The target is a thioredoxin family protein from Pseudomonadota.

Target sequence: MLRVLSLAFGFALPLPAIADKYLLMAEENGCYWCALWNEEISHIYPKTIEGQTTPLRRYDLHGETPDVEFVRKAHFTPTFILVDNGRDKGRVEGYPGEDFFWSLLTMMFERANISLEKES

Starting nanobody sequence: QVQLQESGGGLVQAGGSLRLSCAASGSTLSPLWAGWYRQAPGKEREQVAGIDFRGNIAYADSVKGRFTISRDNDTVYLQMNSLKPEDTAVYYCAAIFPDPDDPNLLRMYWGQGTQVTVSS

Backbone model:
């Protein structure tokens, strides 16, 4: 009896590094406030401690929904959603302008227990 | 359900003053952020002033030194002095509140607007 069962184990491809924490922006075509956020914030965001702590990700409100455990679906654009370990940790519907976005984001971090500094 | 109601608009001569009020109902929570916007015919809605829960305040350059935003618990005010014909617009208040049923959802609400007309 010469049956050798070769089990082909799939290669364990390294998964892409997914940031544990990120800021998810729901957006859509023709959104004036989304366009304003993109003009005022989007180029600055990755250079800030906020942007380095929670890198920006985007999705089209009318497209494929990200693999996130949402508390509820977004219905407004822009909607900013803090994601931690695939979970919705809080969100703001709307954009209060450049001068207030950062303090609002800080408040979202505080409510979600996300530190802006590396823990020592 | 949170509802915002503006009052205090009207007709005033150039150089005059008006005080706008924005009262919130349907929530026992103070707003996390509140602002005043205006929209003149044929123009985009623009922010003129904002105030957050920490007391940070910002103004549009066009109104600095003439307008003063303030608040008490559930009411936001805009004192408008030295009014000019170019201040003619519908004025809207906006505010961000935590959702009563989901404290991690921060939602922006808008009032219906109040007309301000400055005659020369």
């Amino acid at each position: 009896m010469l049956r050798v069962l070769s089990l082909a184990f799939g290669f364990a491809l390294p998964l892409p590094a997914i940031a544990d924490k990120y800021l998810l922006m729901a957006e859509e075509n023709g959104c004036y406030w989304c366009a304003l956020w993109n003009e005022e914030i989007s180029h600055i965001y990755p250079k800030t401690i906020e942007g380095q702590t929670t890198p920006l990700r985007r999705y089209d409100l009318h497209g494929e929904t990200p693999d996130v455990e949402f508390v509820r679906k977004a219905h407004f654009t822009p909607t900013f959603i803090l994601v931690d370990n695939g979970r919705d940790k809080g969100r703001v519907e709307g954009y209060p302008g450049e001068d207030f976005f950062w303090s609002l984001l800080t408040m979202m971090f505080e409510r979600a227990n996300i530190s802006l500094e590396k823990e020592s | 359900q949170v509802q915002l109601q503006e009052s205090g608009g009207g007709l005033v001569q150039a150089g005059g003053s008006l005080r706008l009020s924005c009262a919130a109902s349907g929530s026992t929570l103070s707003p996390l952020w509140a602002g005043w916007y205006r929209q003149a015919p044929g123009k985009e809605r623009e922010q003129v002033a904002g105030i957050d829960f920490r007391g940070n305040i910002a103004y549009a350059d066009s109104v600095k030194g003439r307008f003063t935003i303030s608040r008490d618990n559930d009411t936001v005010y805009l004192q408008m002095n030295s009014l000019k014909p170019e201040d003619t617009a519908v004025y809207y208040c906006a505010a961000i509140f935590p959702d009563p049923d989901d404290p991690n959802l921060l939602r922006m609400y808008w009032g219906q607007g109040t007309q301000v007309t400055v005659s020369s």

All structures and binding outcomes described here were predicted by computer, and none was measured experimentally.

## Variant 1: L106V

With L106V in the binder's CDR3, predicted affinity fell sharply. The leucine had formed backbone hydrogen bonds with target strand residues R91 and E93 and rested against V92 and R111. The valine variant could not be reliably positioned, so its contacts were unknown. A shorter side chain may have anchored the strand pairing poorly.

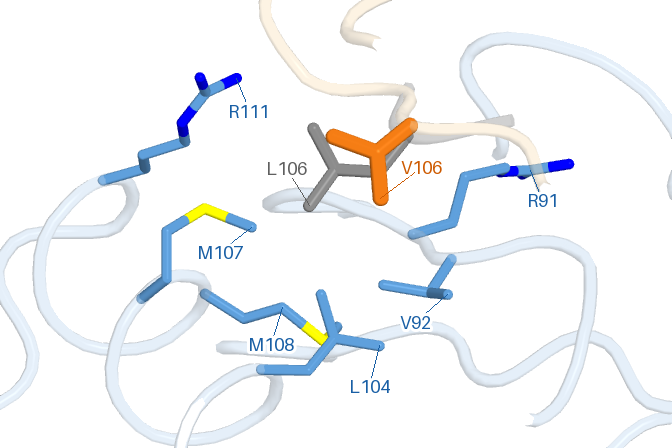
Binder L106V near target R91, V92 and R111, with the old side chain gray, the new one orange and target residues blue. Throughout, dashed lines are the polar contacts of just the one model drawn; some don't hold up in repeat predictions, and the text doesn't count them.

## Variant 2: N104S

The CDR3 substitution N104S was predicted to be deleterious. Serine kept asparagine's backbone hydrogen bond to target R91, so the contacts did not explain the loss.

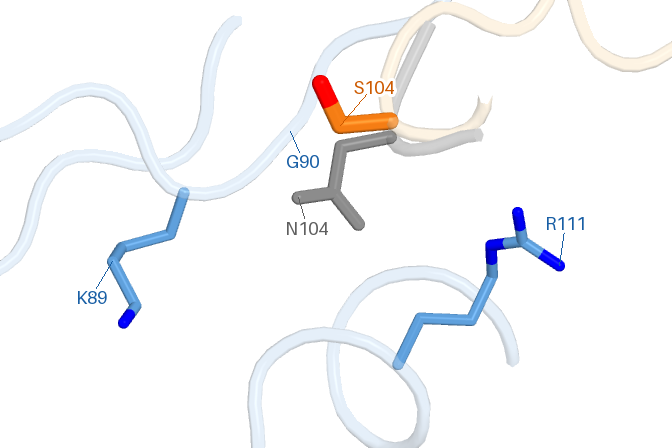
Binder N104S near target K89, G90 and R111.

## Variant 3: L32F

L32F, in CDR1, improved the modelled interface and was carried forward. Both side chains lay against target helix residue M107, although binder L106 lost contact with target R111. The broader ring may have covered the flexible, nonpolar methionine better.

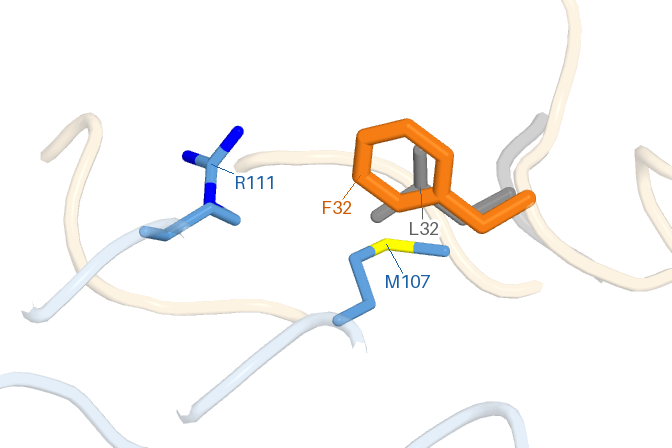
Binder L32F near target M107 and R111.

## Variant 4: R107S

Predicted affinity fell with R107S in CDR3. The arginine's salt bridge to target E93 disappeared, and serine only grazed target R72. Binder L105 also lost contact with E93, while L106 regained target R111. Serine was probably too short to engage the glutamate.

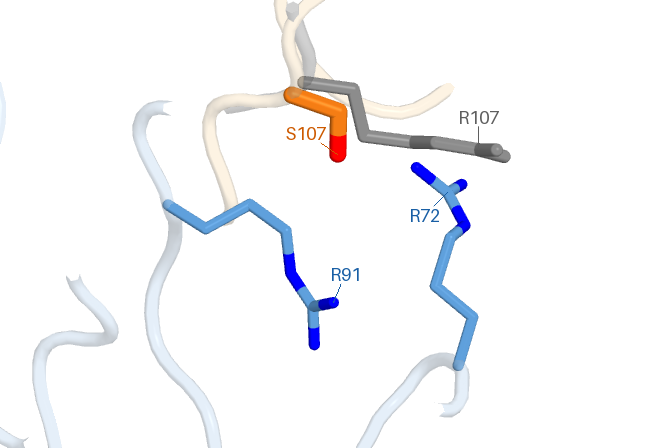
Binder R107S near target R72 and R91, with the old binder superimposed on the new pose.

## Variant 5: W33F

The CDR1 substitution W33F was predicted to be beneficial, and it joined F32 in the best design so far. Like tryptophan, phenylalanine sat against target loop residues P96 and F100. Aromatic faces suit both proline and phenyl rings, and the smaller side chain may have fitted more easily.

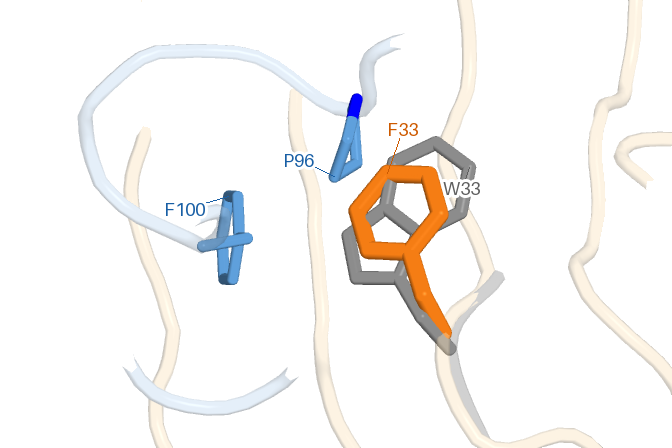
Binder W33F near target P96 and F100.

## Variant 6: F33I

The modelled interface deteriorated badly with F33I in CDR1. Isoleucine still touched target P96 and F100 and added L104. Binder Y37 gained a hydrogen bond to the target P96 backbone, while L105 lost target R72. The new contacts did not compensate, suggesting that this site preferred a flat ring to a branched chain.

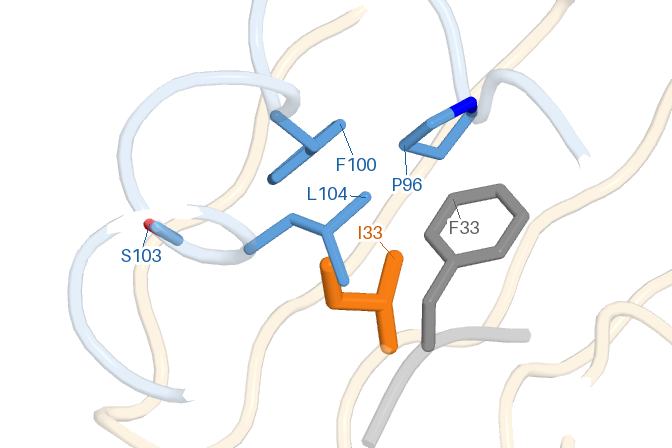
Binder F33I near target P96, F100 and L104.

## Variant 7: L106P

L106P, in CDR3, was predicted to be strongly deleterious. The leucine had paired with the backbone of target R91 and E93 and touched V92 and M107, but the proline variant gave no trustworthy complex. Proline lacks the backbone NH used in strand pairing and, like valine, cannot match leucine's reach, either of which could have mattered.

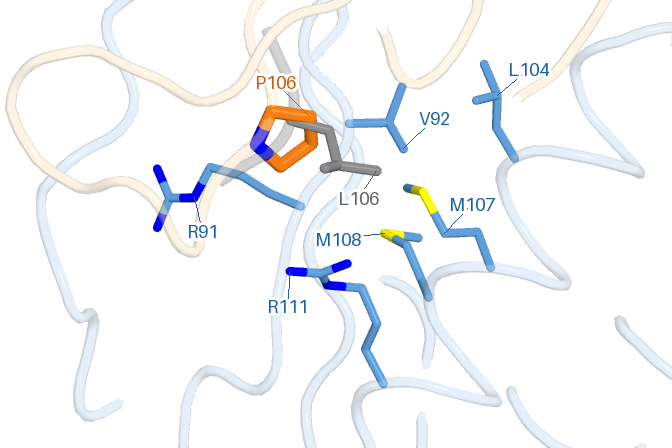
Binder L106P near target R91, V92 and M107.

## Variant 8: A58E

A58E, in CDR2, lowered predicted affinity. Glutamate retained alanine's contacts with target D99 and F100 but brought a negative charge close to that aspartate. Repulsion was the likely cost.

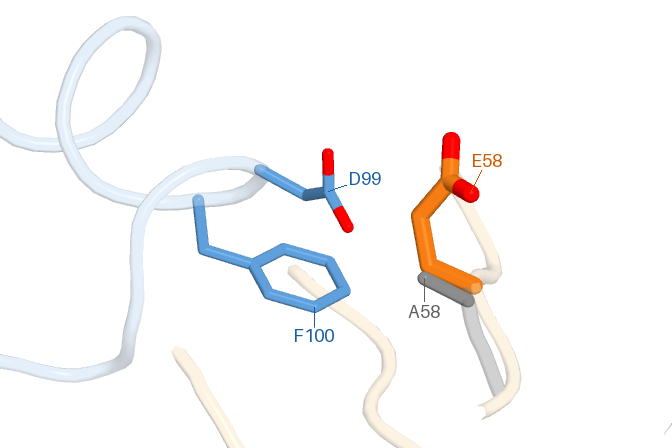
Binder A58E near target D99 and F100.

## Variant 9: G50S

After G50S in CDR2, the modelled interface deteriorated greatly. Glycine had only brushed target F100, whereas serine pressed against it, and binder L105 lost contact with target R72. Even a small side chain may have crowded the ring and shifted the binder.

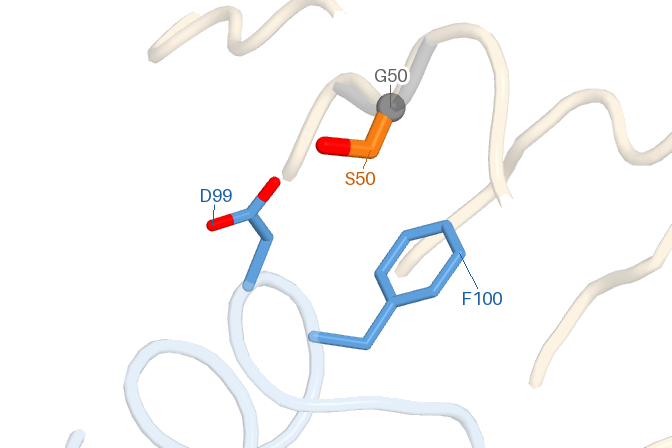
Binder G50S near target D99 and F100, with the old binder superimposed on the new pose.

## Variant 10: G50N

Predicted affinity dropped steeply with G50N in CDR2. Asparagine also filled the space beside target F100. Binder Y37 lost contact with target W33, binder Q47 lost its hydrogen bond to the target P96 backbone, and binder L105 left target R72. Together, the serine and asparagine results suggested that F100 needed the room glycine left open.

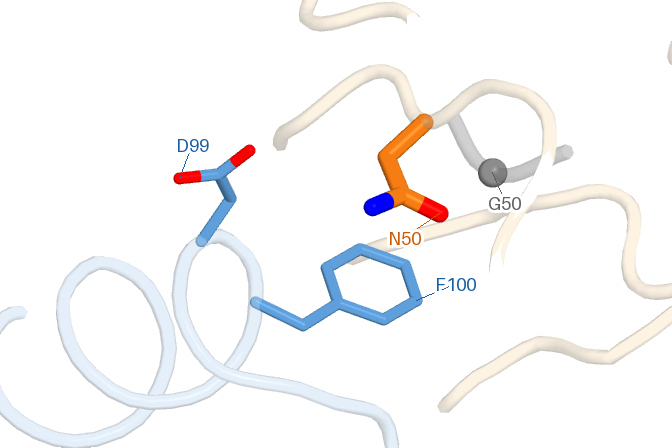
Binder G50N near target D99 and F100.

## Variant 11: F32I

F32I, in CDR1, was predicted to be neutral, and F32 was retained. Isoleucine kept the contact with target M107, which binder L106 lost. In the framework, Y37 gained a hydrogen bond to the target P96 backbone and R45 reached target W33. A ring was apparently not essential here, though the contacts did not explain why isoleucine matched phenylalanine when leucine had not.

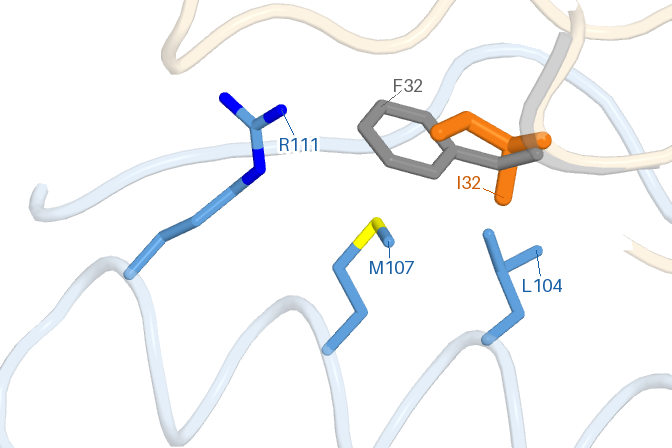
Binder F32I near target L104, M107 and R111.

## Variant 12: L105E

The modelled interface deteriorated with L105E in CDR3. Leucine had lain against target R72, R91 and E93. Glutamate formed salt bridges with both arginines but sat near the like charge of E93, and binder D102 lost its own salt bridge to R72. Repulsion and reduced nonpolar contact may have outweighed the new ion pairs.

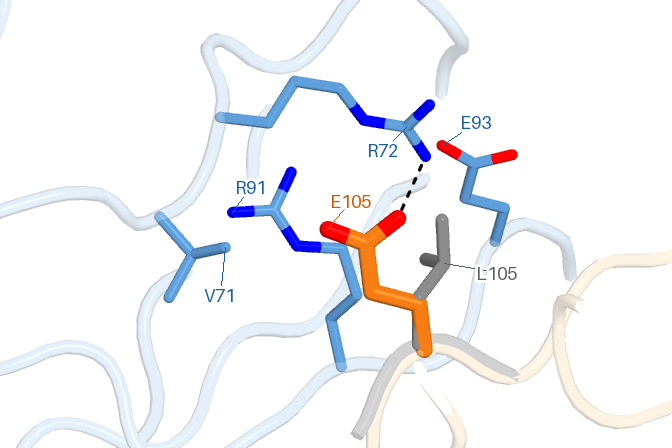
Binder L105E near target R72, R91 and E93.

## Variant 13: F53Y

Predicted affinity hardly moved with F53Y in CDR2, so F53 stayed. Both rings touched target helix residues S103 and M107, and the added hydroxyl found no evident partner.

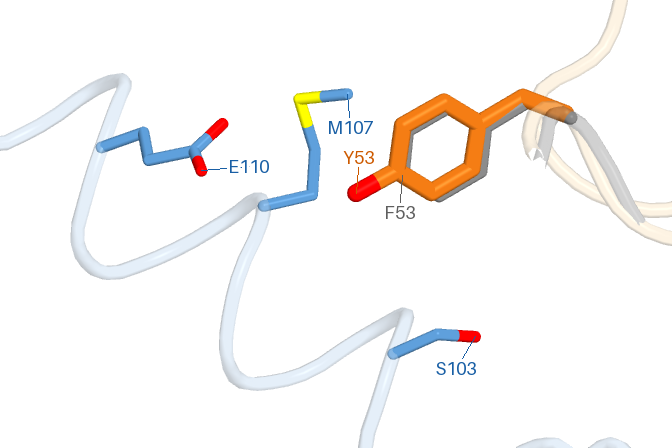
Binder F53Y near target S103, M107 and E110.

## Variant 14: D102M

The CDR3 substitution D102M was predicted to be neutral and was not kept. A salt bridge to target R72 gave way to methionine lying along target V71, R72 and R91, while binder L105 lost R72. Arginine has a nonpolar stem as well as a charged tip, so the two kinds of contact may have been worth about the same.

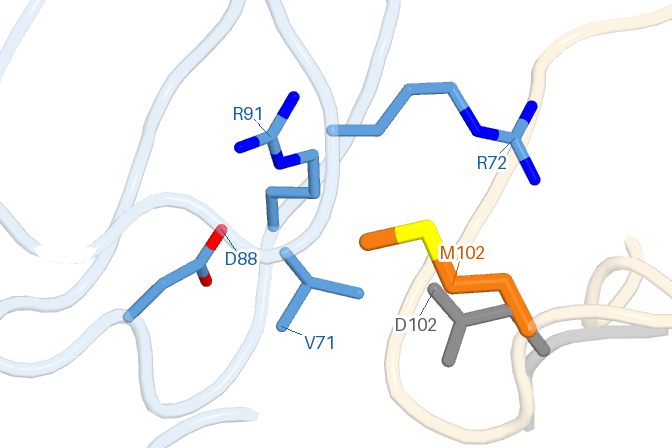
Binder D102M near target V71, R72 and R91.

## Variant 15: F32G

With F32G in CDR1, predicted affinity fell. Phenylalanine had covered target M107, whereas glycine scarcely reached it or target L104. Binder R54 lost a salt bridge to target E110, although binder P98 and L106 gained contacts with target R111 and M108, respectively. The position seemed to need nonpolar bulk.

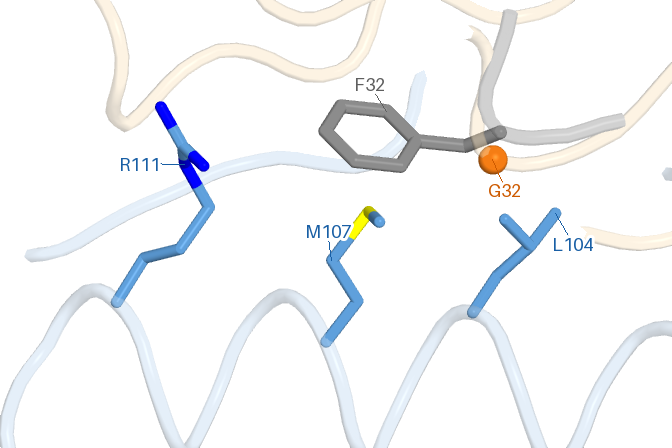
Binder F32G near target L104, M107 and R111.

## Variant 16: R107H

R107H, in CDR3, raised predicted affinity and entered the best design so far. Arginine had formed a salt bridge with target E93 but lay near positively charged target R72. Histidine hydrogen-bonded to E93 and also rested against target F76. Binder L106 exchanged target M107 for L104, binder L105 lost target E93, and binder D102 lost its salt bridge to R72. Unlike serine, the largely uncharged ring still engaged E93, and it probably also relieved repulsion.

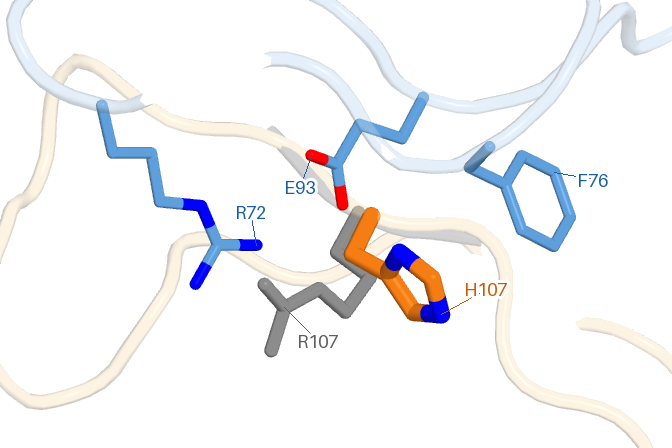
Binder R107H near target R72, F76 and E93.

## Variant 17: I96S

I96S, in CDR3, caused a large deterioration of the modelled interface. Isoleucine had fitted against target V92 and P96, while serine made only faint contact with target L104. The small polar residue probably left a hydrophobic patch unfilled.

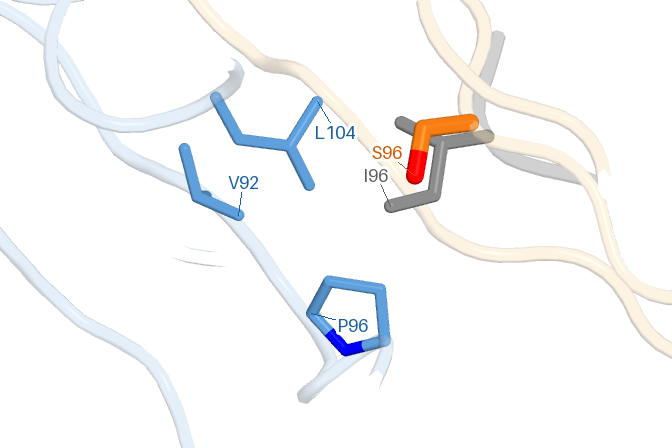
Binder I96S near target V92, P96 and L104.

## What the predictions favored

The best design overall carried L32F, W33F and R107H. Its interface was modelled with confidence, and its predicted affinity was far higher than that of the starting nanobody.

Final sequence: QVQLQESGGGLVQAGGSLRLSCAASGSTLSPFFAGWYRQAPGKEREQVAGIDFRGNIAYADSVKGRFTISRDNDTVYLQMNSLKPEDTAVYYCAAIFPDPDDPNLLHMYWGQGTQVTVSS

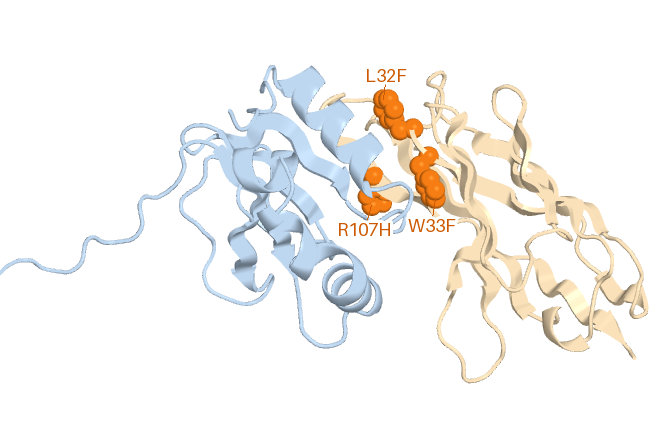
The whole final complex, with the target pale blue, the binder pale orange and the side chains changed from the start as orange spheres.

The predictions favored a CDR3 whose backbone paired with target R91 and E93 through binder N104, L106 and M108. Along that stretch, they preferred asparagine at 104, leucine at 105 and 106, and histidine at 107, beside target F76 and E93.

The target's nonpolar surface was best matched by binder I96 against V92 and P96, and by phenylalanine at binder position 33 against P96 and F100. Target M107 suited a bulky hydrophobic residue at binder position 32, either phenylalanine or isoleucine. Position 53 accepted phenylalanine or tyrosine, and position 102 aspartate or methionine.

The models argued against adding a side chain at binder G50, placing acids at 58 or 105 near the target's own acids, and putting valine or proline at 106. They also disfavored replacing the ring at 33 with isoleucine, or shrinking 32 to glycine or 96, 104 and 107 to serine.